Mutational series of a minibinder against a Henriciella YbjN domain-containing protein

The target was a YbjN domain-containing protein from Henriciella, modelled with this sequence: MKALYAMAAAACLPLAAQAGPVTPSDVEAVLEAYGAEIASSTGVGQDAHVINARLNDRSMYVRLDECDQFDECGIVVMFTAFEIDGDIDEETLLKTNRYNDSFPIGRAFVFPAEDGDGNLVGIDYVIDVSGESVIDGGDVQRFEQAVNTYVKHWVND

The starting minibinder had this sequence: SDAEVKAIVAELRKYIDIKLLEKLLEELLVEVMGEPDPDKMKEKFKIVFKALNAMIKELEDNDNASDAEKKKLKELKNFKILLIYAYLRSQ

Here is the predicted structure of the unmutated complex.
């Protein structure tokens, strides 16, 4: 499995994985090589881009930030979220905090809806690619593992 | 406005082809998030949000939904999450 997707990434890209700022196409290629399906990919505002993807029957989203005029972006945020029933209460906040205290990968978050519909809980994973950092399938794998851990935490805690 | 909500619902109802639906949803996201005036952005968000909820309810209430309509429902729910996150992050 790991060797297969690494070979697929190399076969899809004639060059080695690119260090430094990344384009939406670079991120899409990494996601597709890992096995995700791209549902949509669109620029938002002047310096950001949002990718809607599906991985193993679960939606995942990617936001690219600090994008320049050549669509080279310095920040990549992978995230997923779940709509919850009812209000954000103290138990929800404490459960979120316990994830962040207990697990080193991913940041659990709570987004209260302004009009009382669409309260979200979720997890994100931030990658600074502005330097010589590389985004690759290992980042997607770590995010996927973090999501699985987060879901188990939410159910069992 | 109610008229704007109804117009968007009509457009959303029109497409069963997921590729065409995804393109419409991308256009709605760009329309909301591309608005430079915060008060106007909030109004556009609310209009699209209401239209999404109306279309989602319509599909959820359909006891005879096809497999294509069930896939459409899932796509609309996923887009709703994306829109909420994008809007709240912009605030």
């Amino acid at each position: 499995m790991k060797a297969l997707y690494a070979m697929a990434a190399a076969a899809c890209l004639p060059l080695a994985a690119q260090a430094g700022p990344v384009t939406p196409s670079d991120v899409e290629a990494v996601l597709e090589a890992y096995g995700a399906e791209i549902a949509s990919s669109t620029g938002v505002g002047q310096d950001a881009h949002v990718i809607n993807a599906r991985l193993n029957d679960r939606s995942m989203y990617v936001r690219l930030d600090e994008c320049d005029q050549f669509d080279e972006c310095g920040i990549v945020v992978m995230f997923t979220a779940f709509e919850i029933d009812g209000d954000i209460d103290e138990e929800t906040l404490l459960k979120t905090n316990r994830y962040n205290d207990s697990f080193p990968i991913g940041r659990a978050f709570v987004f209260p809806a302004e009009d009382g519909d669409g309260n979200l809980v979720g997890i994100d994973y931030v990658i600074d690619v502005s330097g010589e950092s590389v985004i690759d399938g290992g980042d997607v794998q770590r995010f996927e593992q973090a999501v699985n851990t987060y879901v188990k935490h939410w159910v069992n805690d | 406005s109610d008229a704007e909500v109804k117009a968007i619902v009509a457009e959303l109802r029109k497409y069963i082809d997921i590729k065409l639906l995804e393109k419409l949803l991308e256009e709605l996201l760009v329309e909301v998030m591309g608005e430079p005036d915060p008060d106007k952005m909030k109004e556009k968000f609310k209009i699209v949000f209401k239209a999404l909820n109306a279309m989602i309810k319509e599909l959820e209430d359909n006891d005879n939904a096809s497999d294509a309509e069930k896939k459409k429902l899932k796509e609309l729910k996923n887009f709703k999450i994306l829109l909420i996150y994008a809007y709240l992050r912009s605030q």

All structures and binding outcomes described here are predictions, with no affinity measurements behind them.

Y85R, in helix 4 of the binder, weakened predicted binding relative to the starting design, the first template (the best design so far). Tyr85 had rested against Phe79, Phe109 and Phe111 of the target, whereas the arginine variant could not be placed reliably. A flexible, charged side chain was probably a poor match for this aromatic patch.

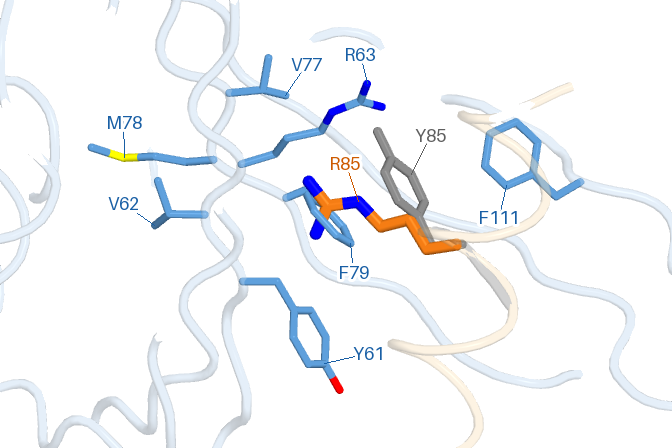
Y85R laid onto the earlier design's pose, with the old side chain in gray, the new one in orange and target residues, including Arg63, Phe79 and Phe111, in blue. Here and below, any dashes link polar atoms that lie close in one sampled model; the description keeps to bonds found in a majority of the models.

E26D, in helix 2, left predicted binding essentially unchanged and was not retained. Glu26 had lain against target Ser40, and the shorter aspartate hydrogen-bonded to Ser40 and Thr42. Binder Tyr85 also gained a hydrogen bond to target Asp124. Exposed hydrogen bonds compete with water, which may explain the lack of benefit.

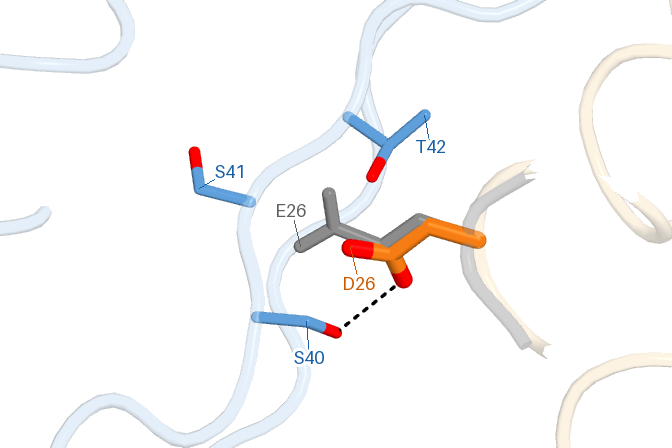
E26D with target Ser40, Ser41 and Thr42.

The Y85F variant was less likely to bind, by the model, and tyrosine was kept. Although phenylalanine preserved the ring that had met the target's aromatic patch, no dependable binding pose emerged. Together with Y85R, this suggested that both ring and hydroxyl mattered, though the template's contacts did not explain the need for the hydroxyl.

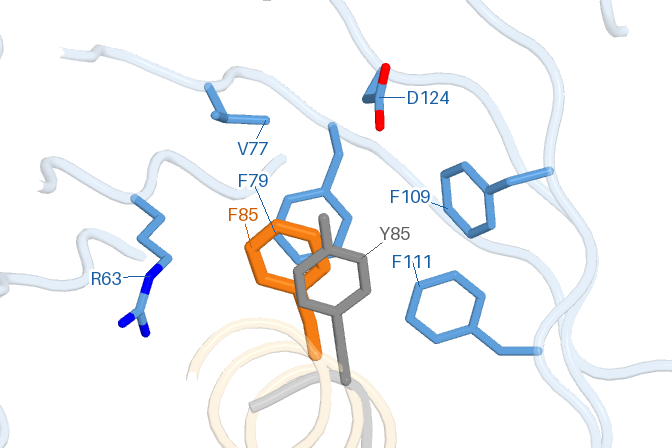
Y85F with target Phe79, Phe109, Phe111 and Asp124.

F49K, in helix 3, made predicted binding much stronger, and this variant became the template. Phe49 had pressed a nonpolar ring against Asp117 in an acidic target loop. Lysine stayed against that residue, formed salt bridges with Asp115 and Asp117, and hydrogen-bonded to the Asp117 backbone. Charge complementarity was the likely source of the gain. Elsewhere, binder Leu82 reached target Asn52 and binder Arg89 met target Arg63, while binder Glu26 lost contact with target Ser40.

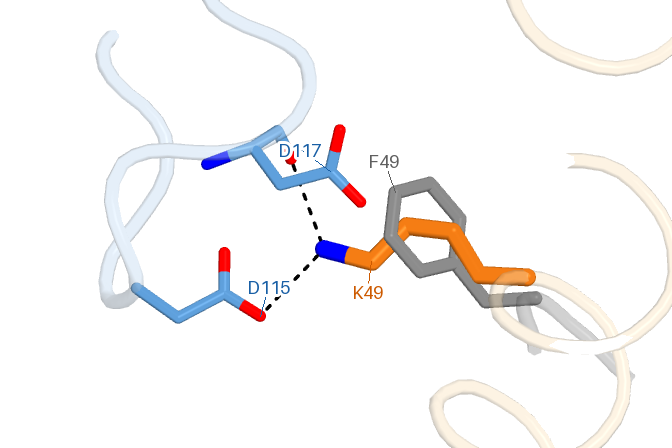
F49K with target Asp115 and Asp117.

L88I, near the end of helix 4, was predicted to be tolerated but offered no advantage, so the template stood. Leucine and isoleucine both leaned on target Phe111, suggesting that this contact was insensitive to where the side chain branched.

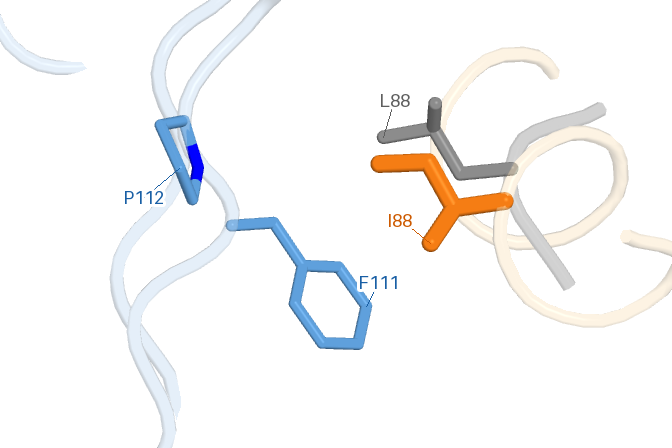
L88I with target Phe111 and Pro112.

I81S, also in helix 4, gave a poorer predicted binder and was set aside. Ile81 had fitted among target Tyr61, Ala81 and Leu120, of which serine reached only the alanine. Contacts between binder Glu22 and target Ala39, and between binder Leu82 and target Asn52, also disappeared. Serine was probably too small to fill this site.

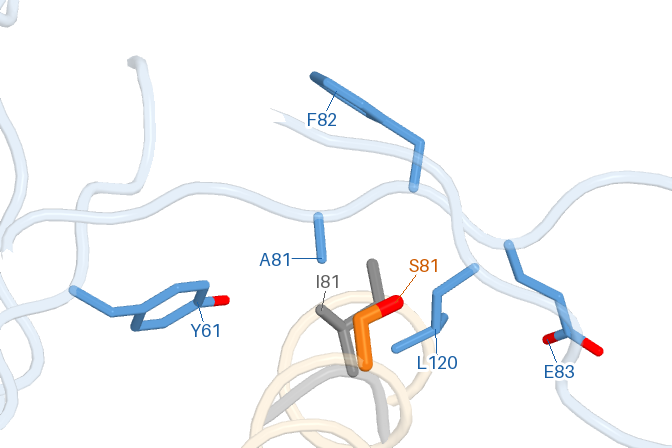
I81S with target Tyr61, Ala81 and Leu120.

With E22H, in helix 2, predicted binding improved, and the mutation was carried forward. Glu22 had touched target Ala39 and formed a salt bridge with Arg54; histidine kept only the Ala39 contact. One helical turn away, binder Glu26 regained target Ser40 and hydrogen-bonded to the Ser41 backbone. Better seating of helix 2 along this strand may have outweighed the lost salt bridge.

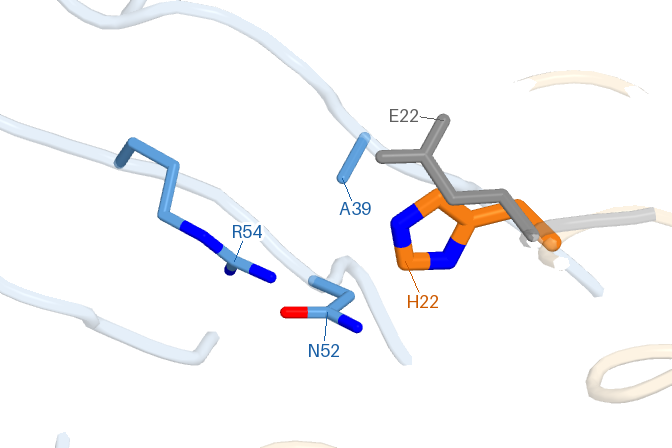
E22H with target Ala39, Asn52 and Arg54.

A86L, in helix 4, was predicted to be advantageous and entered the template. Ala86 had only grazed target Arg63, whereas leucine extended to Val50. The larger side chain plausibly covered hydrophobic surface that alanine had left open. The gain came despite some loss of packing between binder Lys80 and target Glu83.

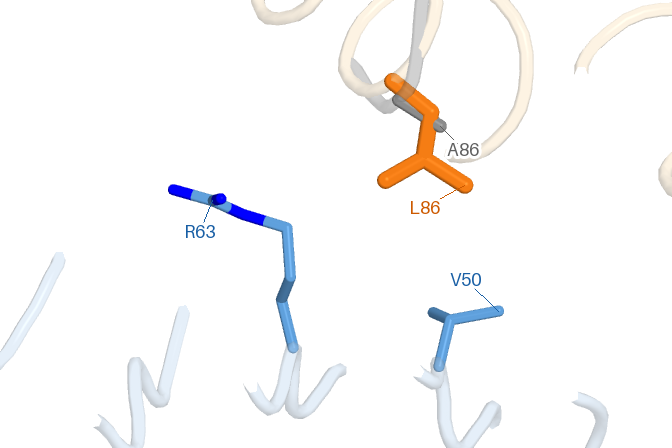
A86L with target Val50 and Arg63.

L82F made no appreciable difference to predicted binding and was not kept. Leu82, in helix 4, had contacted target Val50, Asn52 and Tyr61, and phenylalanine added Ile51 and Phe79. Binder Leu86 also reached target Phe79, and binder Tyr85 hydrogen-bonded to target Asp124. The contacts did not reveal why this broader packing brought no benefit.

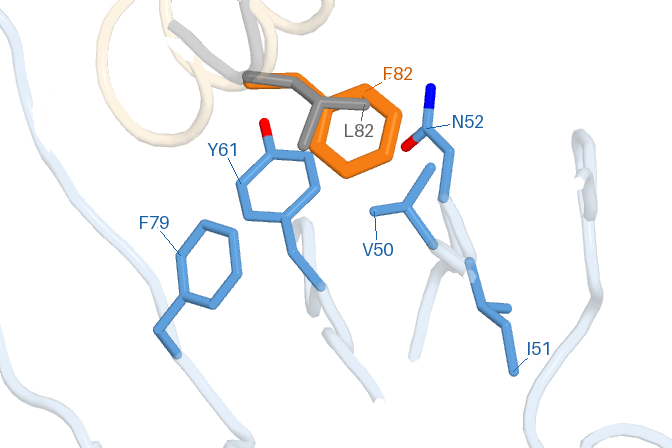
L82F with target Val50, Ile51, Asn52, Tyr61 and Phe79.

The E26T variant was about as likely to bind as the template, by the model, and glutamate remained. Glu26 had lain across target Ser40 and Thr42 and hydrogen-bonded to the Ser41 backbone, while threonine touched only Thr42. Taken with E26D, this implied that the position accepted several polar side chains and that its backbone hydrogen bond was dispensable.

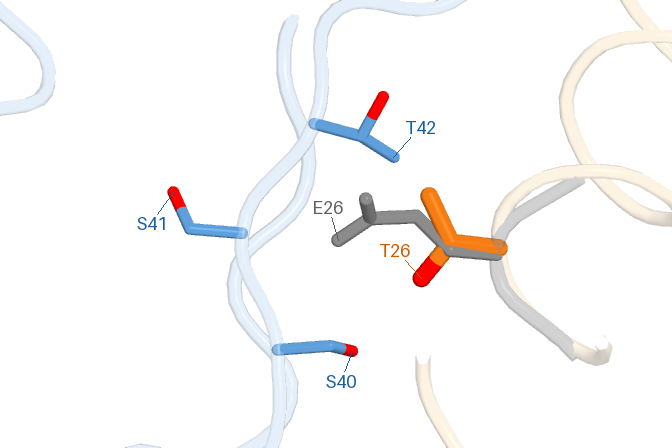
E26T with target Ser40, Ser41 and Thr42.

L82M/L88K, both in helix 4, produced a better predicted binder, which became the template. Met82 kept the leucine's contacts with target Val50, Asn52 and Tyr61 and added Phe79. Lys88 still lay against target Phe111 and also hydrogen-bonded to the Pro112 backbone. In addition, binder Leu29 reached target Val50, binder Tyr85 touched and hydrogen-bonded to target Asp124, and binder Arg89 no longer sat close to the like charge of target Arg63. Flexible methionine may have adapted well to the sheet, and lysine offered a nonpolar stem with a polar tip. Neither mutation was tested alone, so the gain could not be assigned to either.

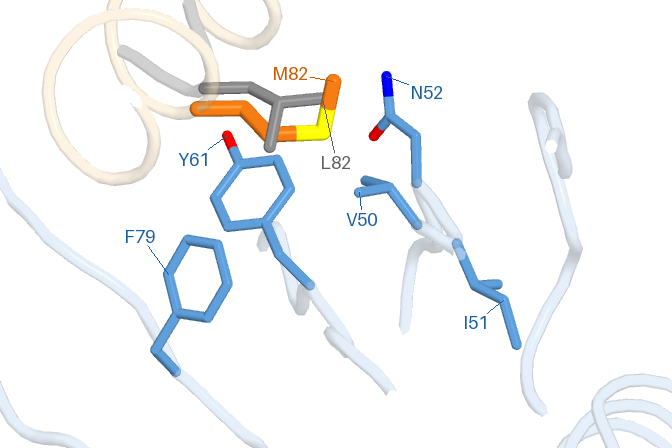
L82M with target Val50, Ile51, Asn52, Tyr61 and Phe79.

L29F, in helix 2, was predicted to be severely damaging, and leucine was retained. Both side chains contacted target Val44 and Val50, but the surrounding interface changed. Binder Glu26 lost its hydrogen bond to the target Ser41 backbone, binder Met33 left target Val44, and binder Met82 left target Phe79. The bulky, rigid ring may have wedged the surfaces apart.

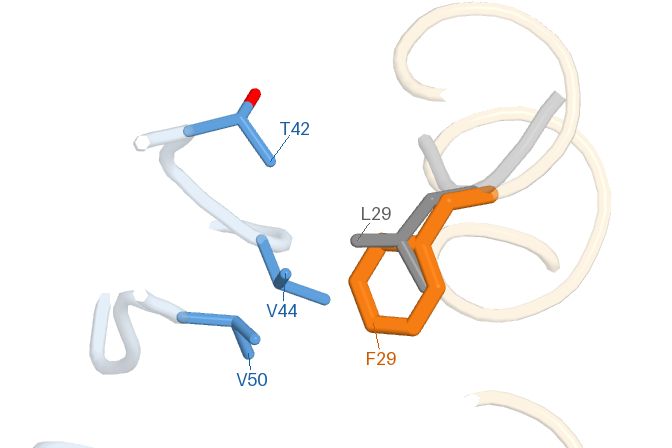
L29F with target Thr42, Val44 and Val50.

After H22Y, predicted binding was about the same, and the template was kept. Tyrosine rested on target Ala39 as histidine had. Binder Val30 gained a contact with target Thr42, while binder Asn78 lost its contact with target Arg54. Either aromatic side chain appeared to serve at this position.

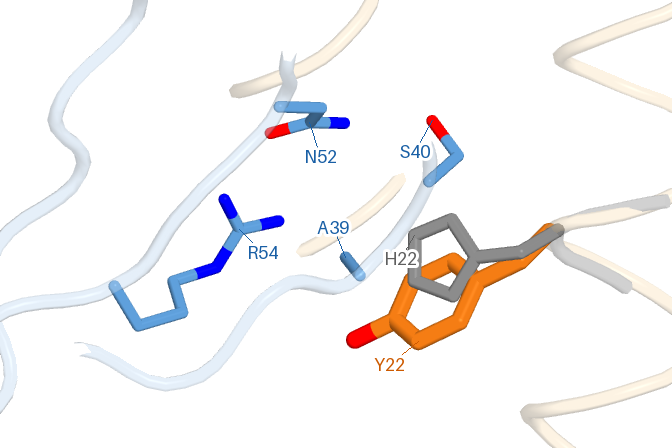
H22Y with target Ala39, Ser40, Asn52 and Arg54.

I81N was predicted to be tolerated, with no gain, and was not adopted. In this template Ile81 contacted target Ala81 and Leu120, and asparagine kept only Leu120. The contrast with I81S suggested that reaching Leu120 mattered more than being strictly nonpolar. However, the two mutations were made in different templates, and the later interface may have been more forgiving.

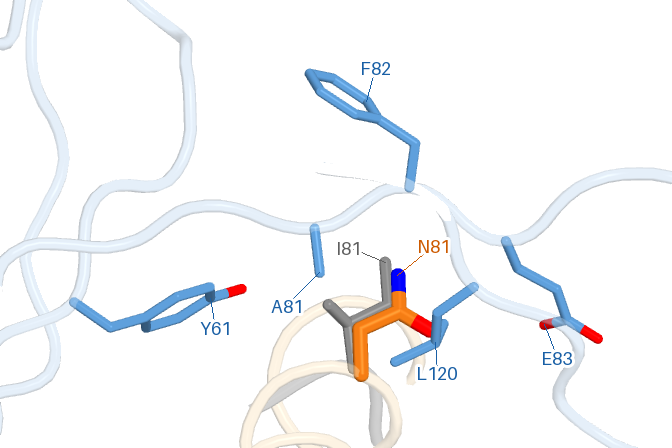
I81N with target Tyr61, Ala81 and Leu120.

K88Q gave neither a better nor a poorer predicted binder, so lysine stayed. Glutamine preserved the contact with target Phe111 but not the hydrogen bond to the Pro112 backbone, which therefore seemed to contribute little. Every side chain examined at this position could lie against Phe111.

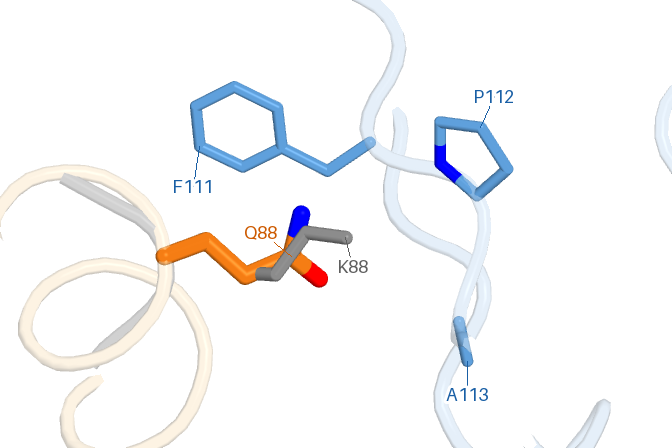
K88Q with target Phe111, Pro112 and Ala113.

R89T, at the end of helix 4, left predicted binding roughly unchanged and was not carried forward. Arg89 had touched target Phe111 and formed a salt bridge with Asp124, but it also sat near the positively charged Arg107. Threonine kept the Phe111 contact and hydrogen-bonded to target Arg63. That bond and the relief of repulsion may have offset the lost salt bridge.

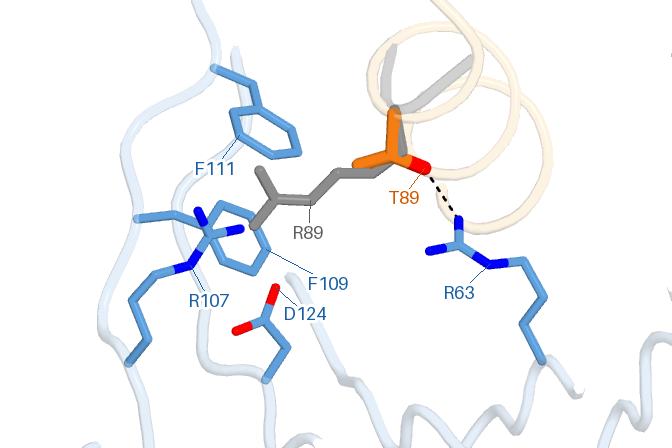
R89T with target Arg63, Arg107, Phe111 and Asp124.

The best design in the series carried E22H/F49K/L82M/A86L/L88K. It was a far better predicted binder than the starting design, and its interface was modelled with confidence. Its sequence was: SDAEVKAIVAELRKYIDIKLLHKLLEELLVEVMGEPDPDKMKEKFKIVKKALNAMIKELEDNDNASDAEKKKLKELKNFKIMLIYLYKRSQ

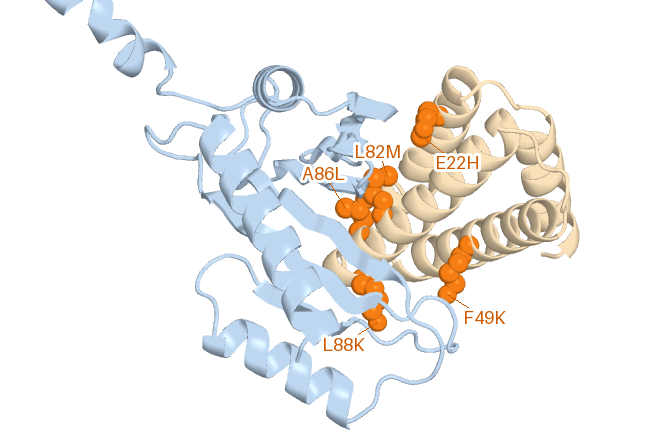
The whole final complex, with the target in pale blue, the binder in pale orange and the side chains that differ from the start as orange spheres.

Overall, the predictions favored a binder that laid helix 4 across the target's sheet and presented positive charge to its acidic loop. The largest gain came from lysine at binder position 49, facing target Asp115 and Asp117; binder Lys42 and Lys80, which were not varied, also paired with acidic target residues. On helix 4, the model preferred tyrosine at 85 against target Phe79, Phe109 and Phe111, leucine at 86 against Val50, and apparently a side chain at 81 long enough to reach Leu120. Methionine at 82 and lysine at 88 were favored as a pair. On helix 2, it preferred histidine or tyrosine at 22 and leucine at 29, beside target Val44 and Val50. Binder positions 26, 88 and 89 were permissive among the residues tried, and extra contacts alone did not ensure stronger predicted binding. The predictions argued against phenylalanine at 29 or 49, glutamate at 22, serine at 81, and arginine or phenylalanine in place of Tyr85.